Mutating a minibinder against a PD-(D/E)XK nuclease domain-containing protein

The binder covers a mostly helical surface of its target, a PD-(D/E)XK nuclease domain-containing protein. Isoleucine, leucine and valine side chains give this surface a hydrophobic patch, accompanied by histidines, small polar residues, a tryptophan on a strand and a few acidic groups.

Target sequence: MSSGSRANLSGKTAEHILACILKHHGFVVKPQYIAGRSIYDCELKIDLFVEGIPAFPKGLAVESKWQDVKGSVDEKLPYLVTNIKSIYPFPAVIVIHGGGTRPGAIRWLKSQVDQDKLIAVLSLEEFVSWVTRKLTLAA

Starting binder, 80 residues: SVKEVKKGVRQVLKDYKKEAEEYEKNPKLRAPSPLYLAVLKEYAKQLKKAKTVEEAEDILAMIKERNQVYLKQVRDELNQ

This is the structural model for those sequences.
Amino acid sequence: MSSGSRANLSGKTAEHILACILKHHGFVVKPQYIAGRSIYDCELKIDLFVEGIPAFPKGLAVESKWQDVKGSVDEKLPYLVTNIKSIYPFPAVIVIHGGGTRPGAIRWLKSQVDQDKLIAVLSLEEFVSWVTRKLTLAA
Amino acid sequence: SVKEVKKGVRQVLKDYKKEAEEYEKNPKLRAPSPLYLAVLKEYAKQLKKAKTVEEAEDILAMIKERNQVYLKQVRDELNQ
Repeated sequence: MSSGSRANLSGKTAEHILACILKHHGFVVKPQYIAGRSIYDCELKIDLFVEGIPAFPKGLAVESKWQDVKGSVDEKLPYLVTNIKSIYPFPAVIVIHGGGTRPGAIRWLKSQVDQDKLIAVLSLEEFVSWVTRKLTLAA
Repeated sequence: SVKEVKKGVRQVLKDYKKEAEEYEKNPKLRAPSPLYLAVLKEYAKQLKKAKTVEEAEDILAMIKERNQVYLKQVRDELNQ
């Protein structure tokens, strides 16, 4: 990404926590996975690429969006969704946590969910429950 | 100071760990506590990296959010 863009500790921590949850259930997690080039011909870096899920044999992208009350993630969501739908060769989920994302942005994100590419937009609570169910299906 | 804030966040982690260990003794709450305890360890690791008050406070906010998720799971299992 750009030289001026640096993941702060909170964003990195959020990613590590999601990875910890996924690894606890036995999945292989590859953080900061480079999956080619974005629609702007920049390096496409996926927060977490997850393997070992029977329901998702091509793998699964997990994109983490932590937003505290001091910030806005709205501007970055359309770019992320466009890359997911246009470029990702596997399905993706977005996990929104921290409570700082505007309700309208969350509604728009959920309107972008489909059965192929962006398959879910999840709160942290929903993600924890969803991952547990996927392990159950794998049994 | 950042040192004082980090000390406070470590105390929160210790308190949440102790609470989760008490819930683990309840046979109806078998599934969620081992994951939550693993996640608390990961928060502790990330907290060591914090160099500013803002960073430590952000991690505290995450810990609190995760605790609310855990507590909801506990309530849901106890109310079955």

All structures and binding outcomes described here are computed, not measured.

In the starting model, binder helix 2 lays L35, V39, E42, Y43, Q46 and K49 along the target helix that carries L9, T13, H16, I17, I21 and H24. Binder helix 3 sets M62 against target S10, T13, A14 and W66, while its E65, R66, V69 and K72 cover the region of target L124, E125 and V128. Each variant is made from the incumbent, the best design so far, and is compared with it.

1. S33A is predicted to impair binding severely. Binder S33, in helix 2, has no stable contact with the target, yet the alanine variant cannot be placed reliably on it. The contacts do not explain this, though a serine near the start of a helix can cap it, and alanine cannot. The starting design remains the incumbent.

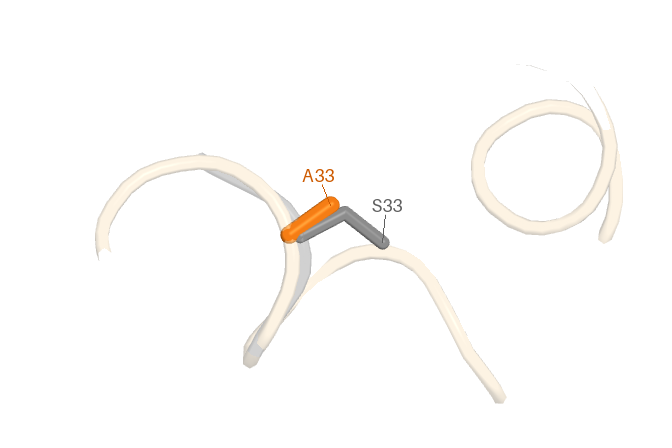
S33A with the variant laid onto the earlier design's pose, the old side chain gray and the new one orange; target residues, blue in close-ups, are too distant to appear. Throughout, dashed lines are the polar contacts of just the one model drawn; the discussion ignores those that don't recur across predictions.

2. L35Y with V39P, both in helix 2, comes out behind in the prediction. Binder L35 rests on target I21 and H24, whereas the tyrosine meets H24 and H25. The proline trades valine's contact with target I17 for C20. Binder E54 and E55 gain target R6, but binder Q46 loses H16. Withdrawing from the isoleucines could be costly, as could putting proline in a helix. Neither mutation is kept.

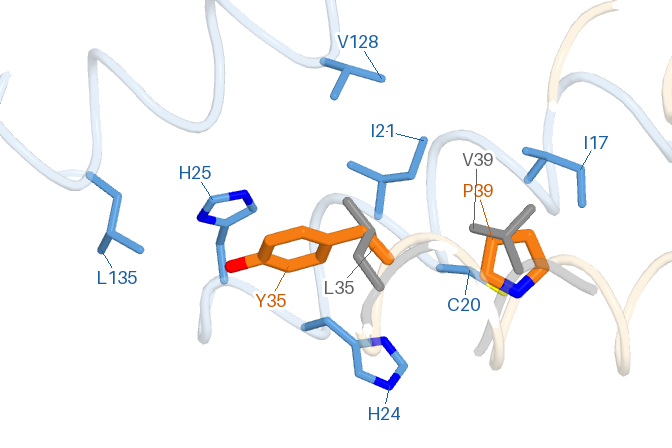
L35Y and V39P beside target residues including I17, C20, I21, H24 and H25.

3. R66Y is predicted to improve binding. The arginine, in binder helix 3, touches only target L124, while the tyrosine reaches I17, I21, L124 and V128. An aromatic ring probably suits this hydrophobic patch better than a flexible, charged side chain does. Binder E54 also picks up target R6. This variant becomes the incumbent.

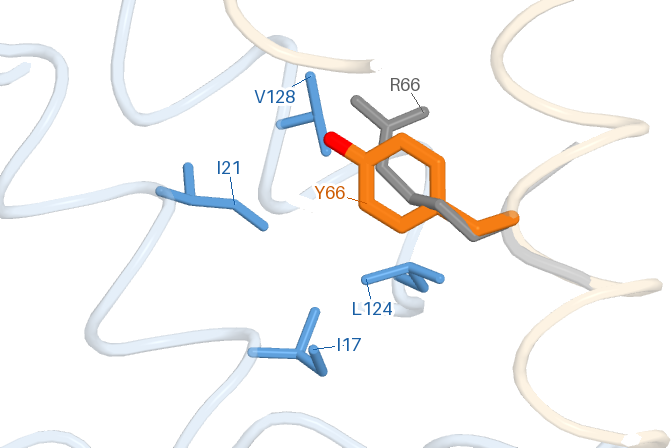
R66Y among target I17, I21, L124 and V128.

4. E54Q with Y66W leaves predicted binding about unchanged. In helix 3, binder E54 lies against target R6, but the glutamine only grazes target D68, and binder D58 loses its packing against R6 too. The new tryptophan holds target I21, L124 and V128 while giving up I17. The larger ring covers no more of the patch, and the incumbent stays.

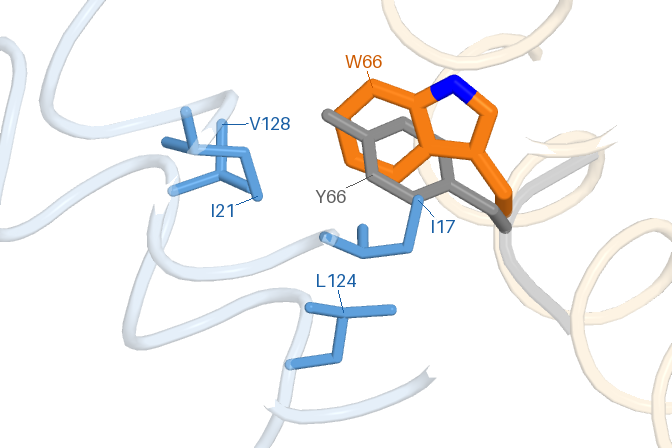
Binder mutation Y66W with target I17, I21, L124 and V128.

5. For Y43R with V69I, the predicted effect is strongly negative. Binder Y43, in helix 2, covers target T13 and I17. Arginine keeps I17 and hydrogen bonds to target H16, but leaves T13, and nearby binder E42 and Q46 lose I17 and H16 respectively. In helix 3, isoleucine meets target L124 and E125 just as valine does. A charge beside hydrophobic I17 seems the likelier problem, although the mutations are not separated. Both are discarded.

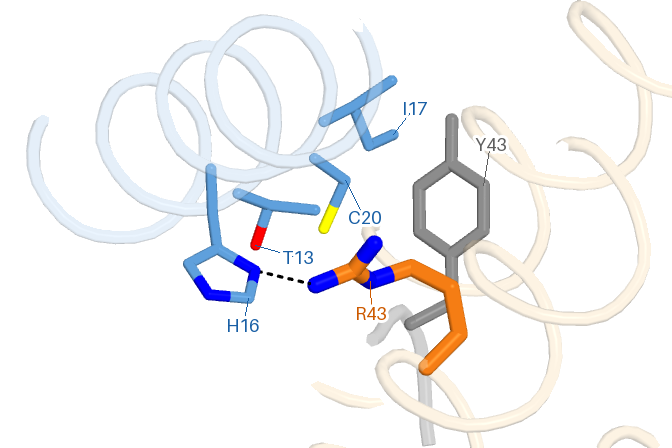
Y43R facing target T13, H16, I17 and C20.

6. A50G with A61E comes out far behind in the prediction. Binder A50, in a loop, brushes target L9, and glycine loses even that. Binder A61, in helix 3, fits against target W66 and D68, whereas glutamate hardly reaches W66. Binder E42 also loses target H16, and binder Y66 loses I21. Repulsion from target D68 and a looser loop are both plausible causes. The incumbent is unchanged.

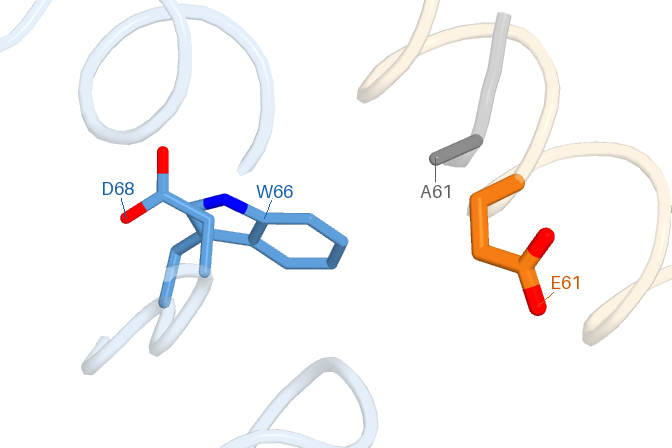
A61E next to target W66 and D68.

7. Y66W, this time alone, is predicted to impair binding. The binder's tryptophan touches target I17, I21 and V128 but lacks the tyrosine's contact with L124, and binder D58 no longer rests on target R6. In both tryptophan variants the ring misses part of the patch, suggesting that extra bulk offers no advantage here. Tyrosine stays.

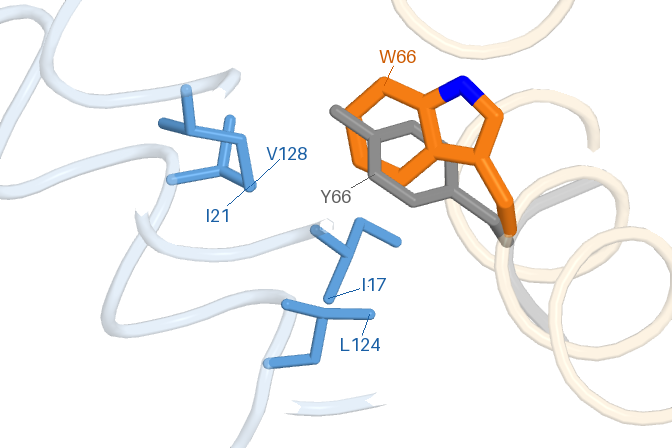
Y66W on the binder, opposite target I17, I21, L124 and V128.

8. The predicted effect of A61R with M62W is strongly negative. Arginine replaces the alanine's snug contacts with a salt bridge to target D68, but also approaches the positive charge of target R6. Tryptophan keeps the methionine's contacts with target T13, A14 and W66, exchanging S10 for H97. Further along helix 3, binder E65 loses target L124 and its hydrogen bond to the G98 backbone. The enlarged side chains may displace the helix, and neither is retained.

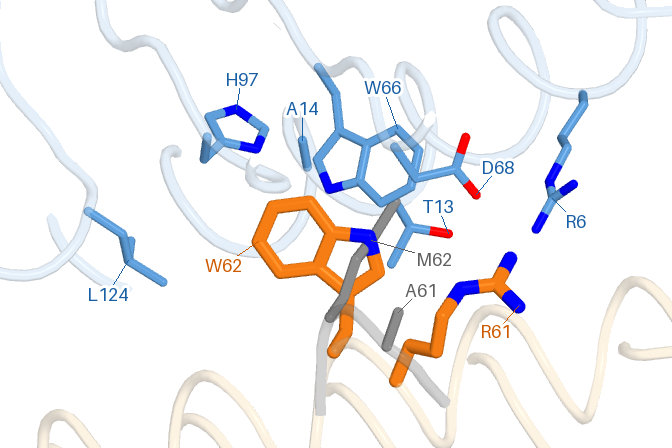
A61R and M62W with target residues including R6, T13, A14, W66, D68 and H97.

9. Q46L with Y66F comes out behind in the prediction. In helix 2, leucine lies on target T13 and H16 as glutamine does, but its side chain cannot hydrogen bond to these polar residues. Phenylalanine retains target I21 and L124 and lets go of I17 and V128. Either mutation could be responsible, and a new hydrogen bond from binder E42 to target H16 does not compensate. The incumbent holds.

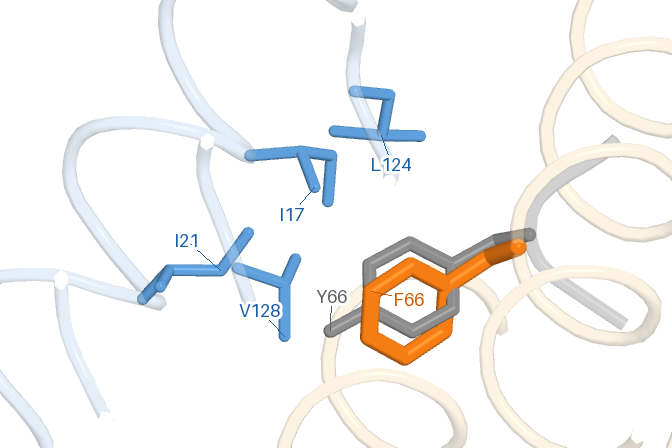
Y66F beside target I17, I21, L124 and V128.

10. Y66F by itself is predicted to impair binding severely. Tyrosine spans target I17, I21, L124 and V128, while the phenylalanine variant finds no dependable position on the target. Only a hydroxyl group is removed, and no hydrogen bond from it to the target is seen, so the contacts leave the size of the effect unexplained. The mutation is dropped.

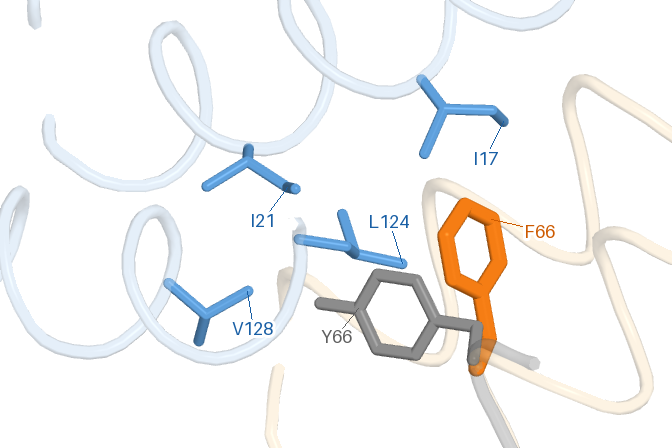
Y66F superimposed on the earlier design's pose, with target I17, I21, L124 and V128.

11. Y43F with D58A comes out ahead in the prediction. Phenylalanine preserves the tyrosine's contacts with target T13 and I17, so the ring appears sufficient there. Binder D58, in helix 3, forms a salt bridge with target R6 and a hydrogen bond to S10, but sits near the negative charge of target D68. Alanine gives up both bonds and removes that repulsion while still touching R6. The gain cannot be assigned to one mutation, and both enter the new incumbent.

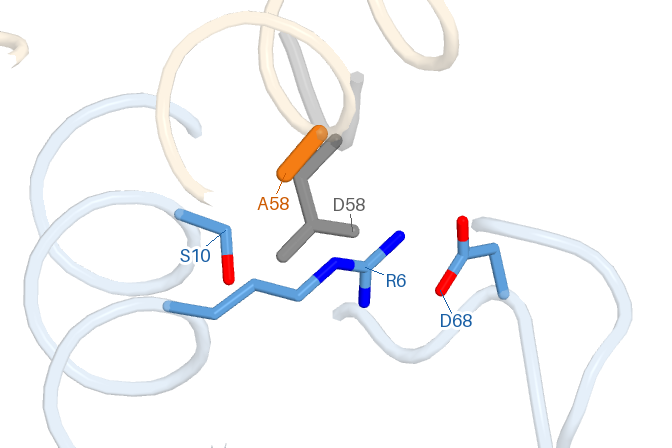
D58A near target R6, S10 and D68.

12. E55N with Y66D has a large negative predicted effect. In the incumbent's helix 3, E55 hydrogen bonds to target S5 and leans on L9, while Y66 covers target I21, L124 and V128. The variant yields no trustworthy arrangement of the complex. A short, charged aspartate is probably a poor match for the hydrophobic patch, though E55N may contribute. Both are set aside.

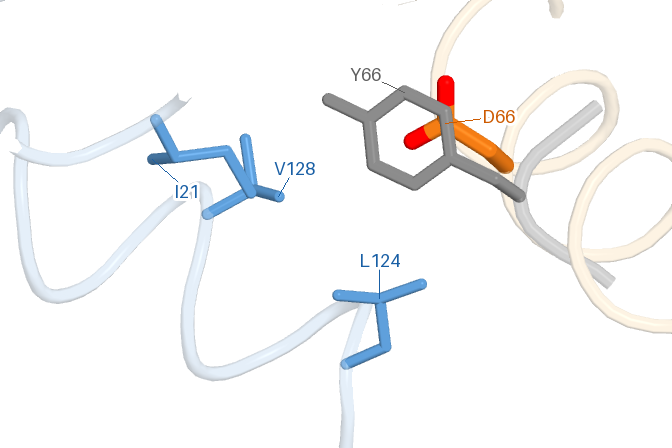
Y66D with target I21, L124 and V128.

13. I59N makes little difference to predicted binding. Binder I59, in helix 3, sits against target L9, and asparagine merely skims target T13. This hydrophobic contact seems dispensable, perhaps because other binder residues also cover L9. The incumbent keeps isoleucine.

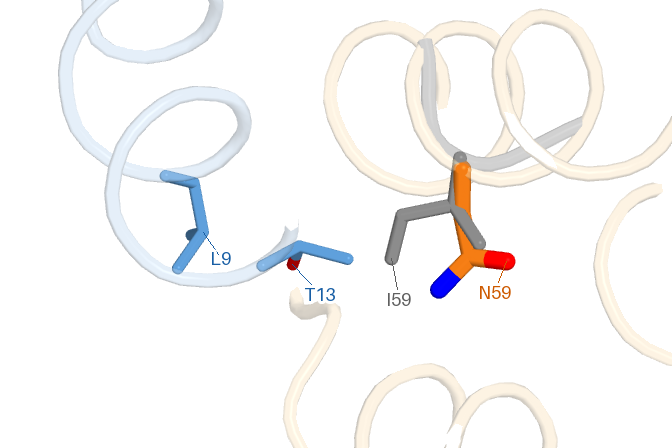
I59N alongside target L9 and T13.

14. P34E with Q46N, both in helix 2, is predicted to improve binding. Binder position 34 only grazes target H24, before and after. Asparagine keeps the glutamine's packing against target T13 and H16 and adds hydrogen bonds to both, although binder E65 loses one to target W66. The shorter amide appears well spaced for these polar partners, but replacing proline could also affect the helix. The pair is carried forward in the new incumbent.

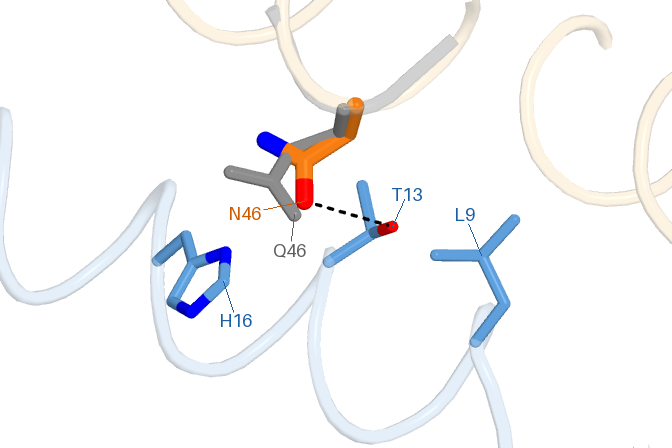
Q46N opposite target L9, T13 and H16.

15. Y66F, made on this incumbent, comes out about level in the prediction. Phenylalanine loses target I17 but holds I21, L124 and V128. The same mutation is heavily penalized in variant 10, so its effect seems to depend on the rest of the binder, and the hydroxyl is not always needed. With no gain from the exchange, tyrosine remains.

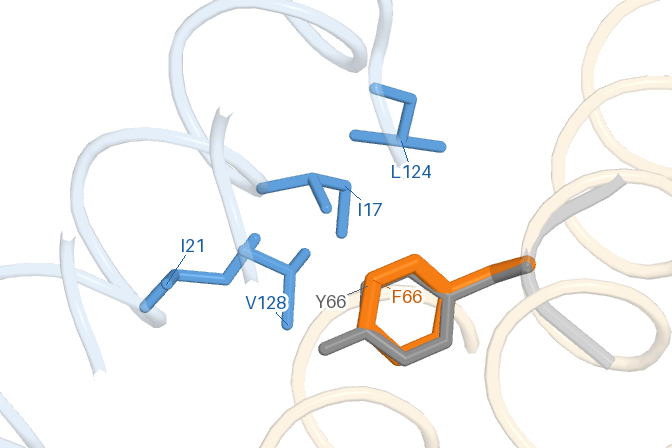
Y66F and target residues I17, I21, L124 and V128.

16. For E55L with E65L, both in helix 3, the predicted effect is negative. Binder L55 keeps target L9 and adds S10, but binder K49 and I59 come away from L9. Binder L65 keeps target L124 and swaps H97 for W66, forfeiting the glutamate's hydrogen bond to the target G98 backbone. The added hydrophobic surface apparently does not repay these losses, and both glutamates stay.

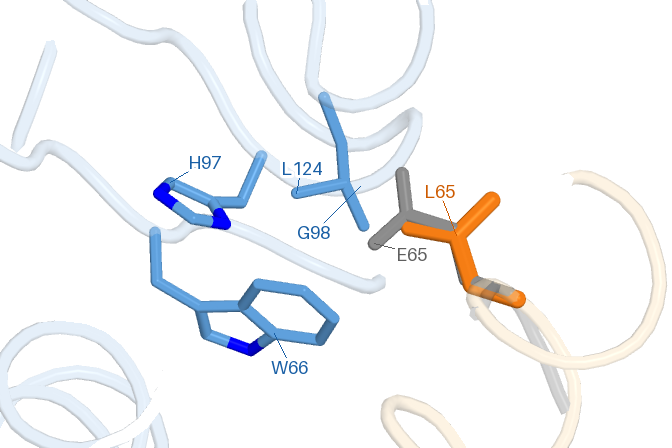
E65L beside target W66, H97, G98 and L124.

17. The predicted effect of E42Q is neutral. Either side chain at this helix 2 position lies against target H16, I17 and C20, although binder N46 loses its packing against H16 in the variant. Glutamine has much the same shape as glutamate, which suggests that the charge matters little here. The mutation is not adopted.

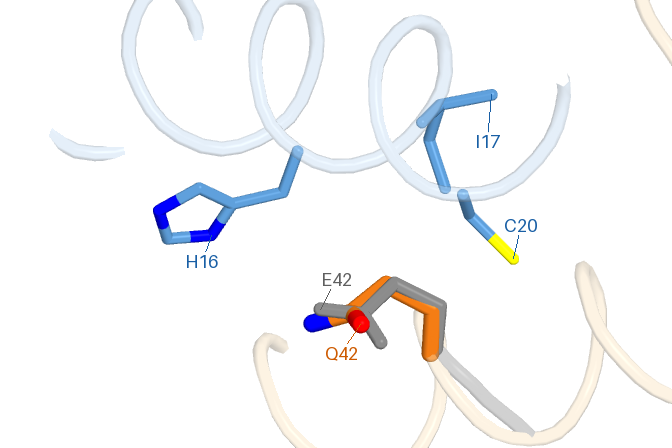
E42Q facing target H16, I17 and C20.

18. R75H leaves predicted binding essentially where it is. Neither arginine nor histidine at this helix 3 position makes a lasting contact with the target, which is consistent with the lack of effect. The incumbent retains arginine.

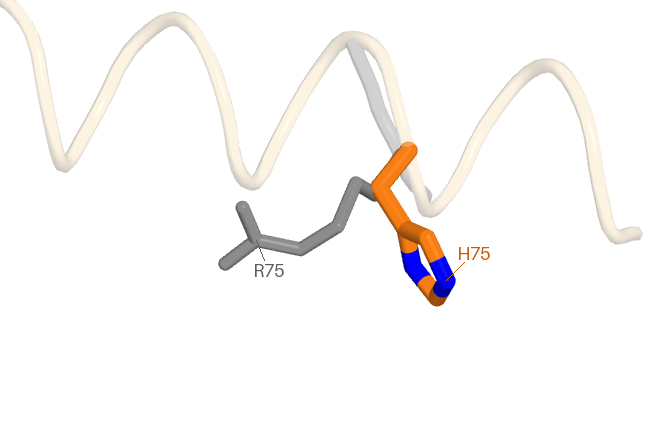
R75H, with no target residue near enough to be drawn.

19. E34S with A58D roughly ties with the incumbent in the prediction. Serine, like glutamate, only brushes target H24. Binder A58 now rests on target W66, and restoring aspartate replaces this with an S10 contact and the R6 salt bridge, again close to target D68. Attraction and repulsion may nearly cancel, a reason for caution in crediting D58A for variant 11. Neither mutation is kept.

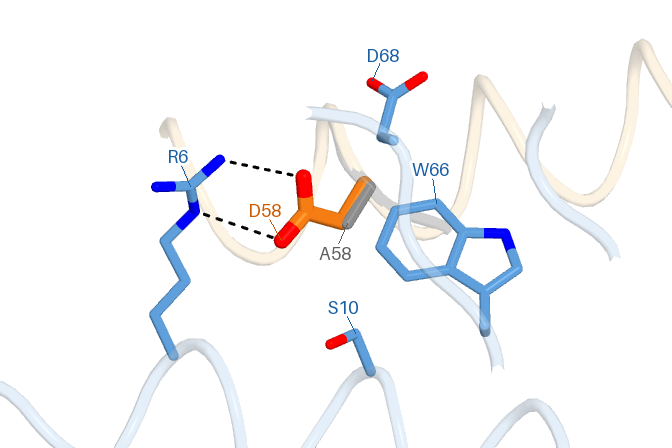
A58D among target R6, S10, W66 and D68.

The best design overall is variant 14, which carries P34E, Y43F, Q46N, D58A and R66Y. It comes out far ahead of the starting design in the prediction, and its interface is modelled with confidence.

Final sequence: SVKEVKKGVRQVLKDYKKEAEEYEKNPKLRAPSELYLAVLKEFAKNLKKAKTVEEAEAILAMIKEYNQVYLKQVRDELNQ

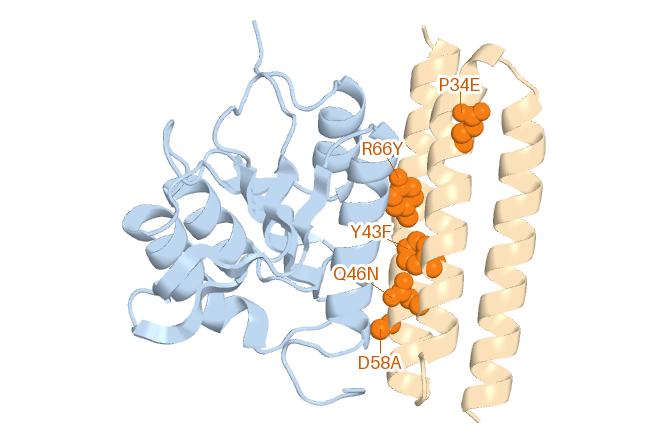
The whole final complex, with the target pale blue, the binder pale orange and the side chains that differ from the start as orange spheres.

Against this target, the predictions favor an aromatic ring at binder position 66, over target I17, I21, L124 and V128. Tyrosine is the most dependable choice, with phenylalanine and tryptophan variants at best matching it. Binder L35, V39, F43 and V69 extend the hydrophobic cover, and M62 sits against target S10, T13, A14 and W66.

Around this core, the favored design uses polar side chains with specific partners. Binder N46 hydrogen bonds to target T13 and H16, binder E65 to the target G98 backbone, and binder K72 forms a salt bridge with target E125. Alanines at binder positions 58 and 61 appear to suit the area around target W66 and D68, while positions 42, 59 and 75 tolerate the substitutions tried.

The predictions argue against charge at binder positions 43 and 66, long charged side chains at 61, more bulk at 62, proline at 39 and leucine in place of the polar residues at 46 and 65. Most of these warnings come from paired mutations, so they are less certain than the predicted preference for tyrosine over arginine at position 66.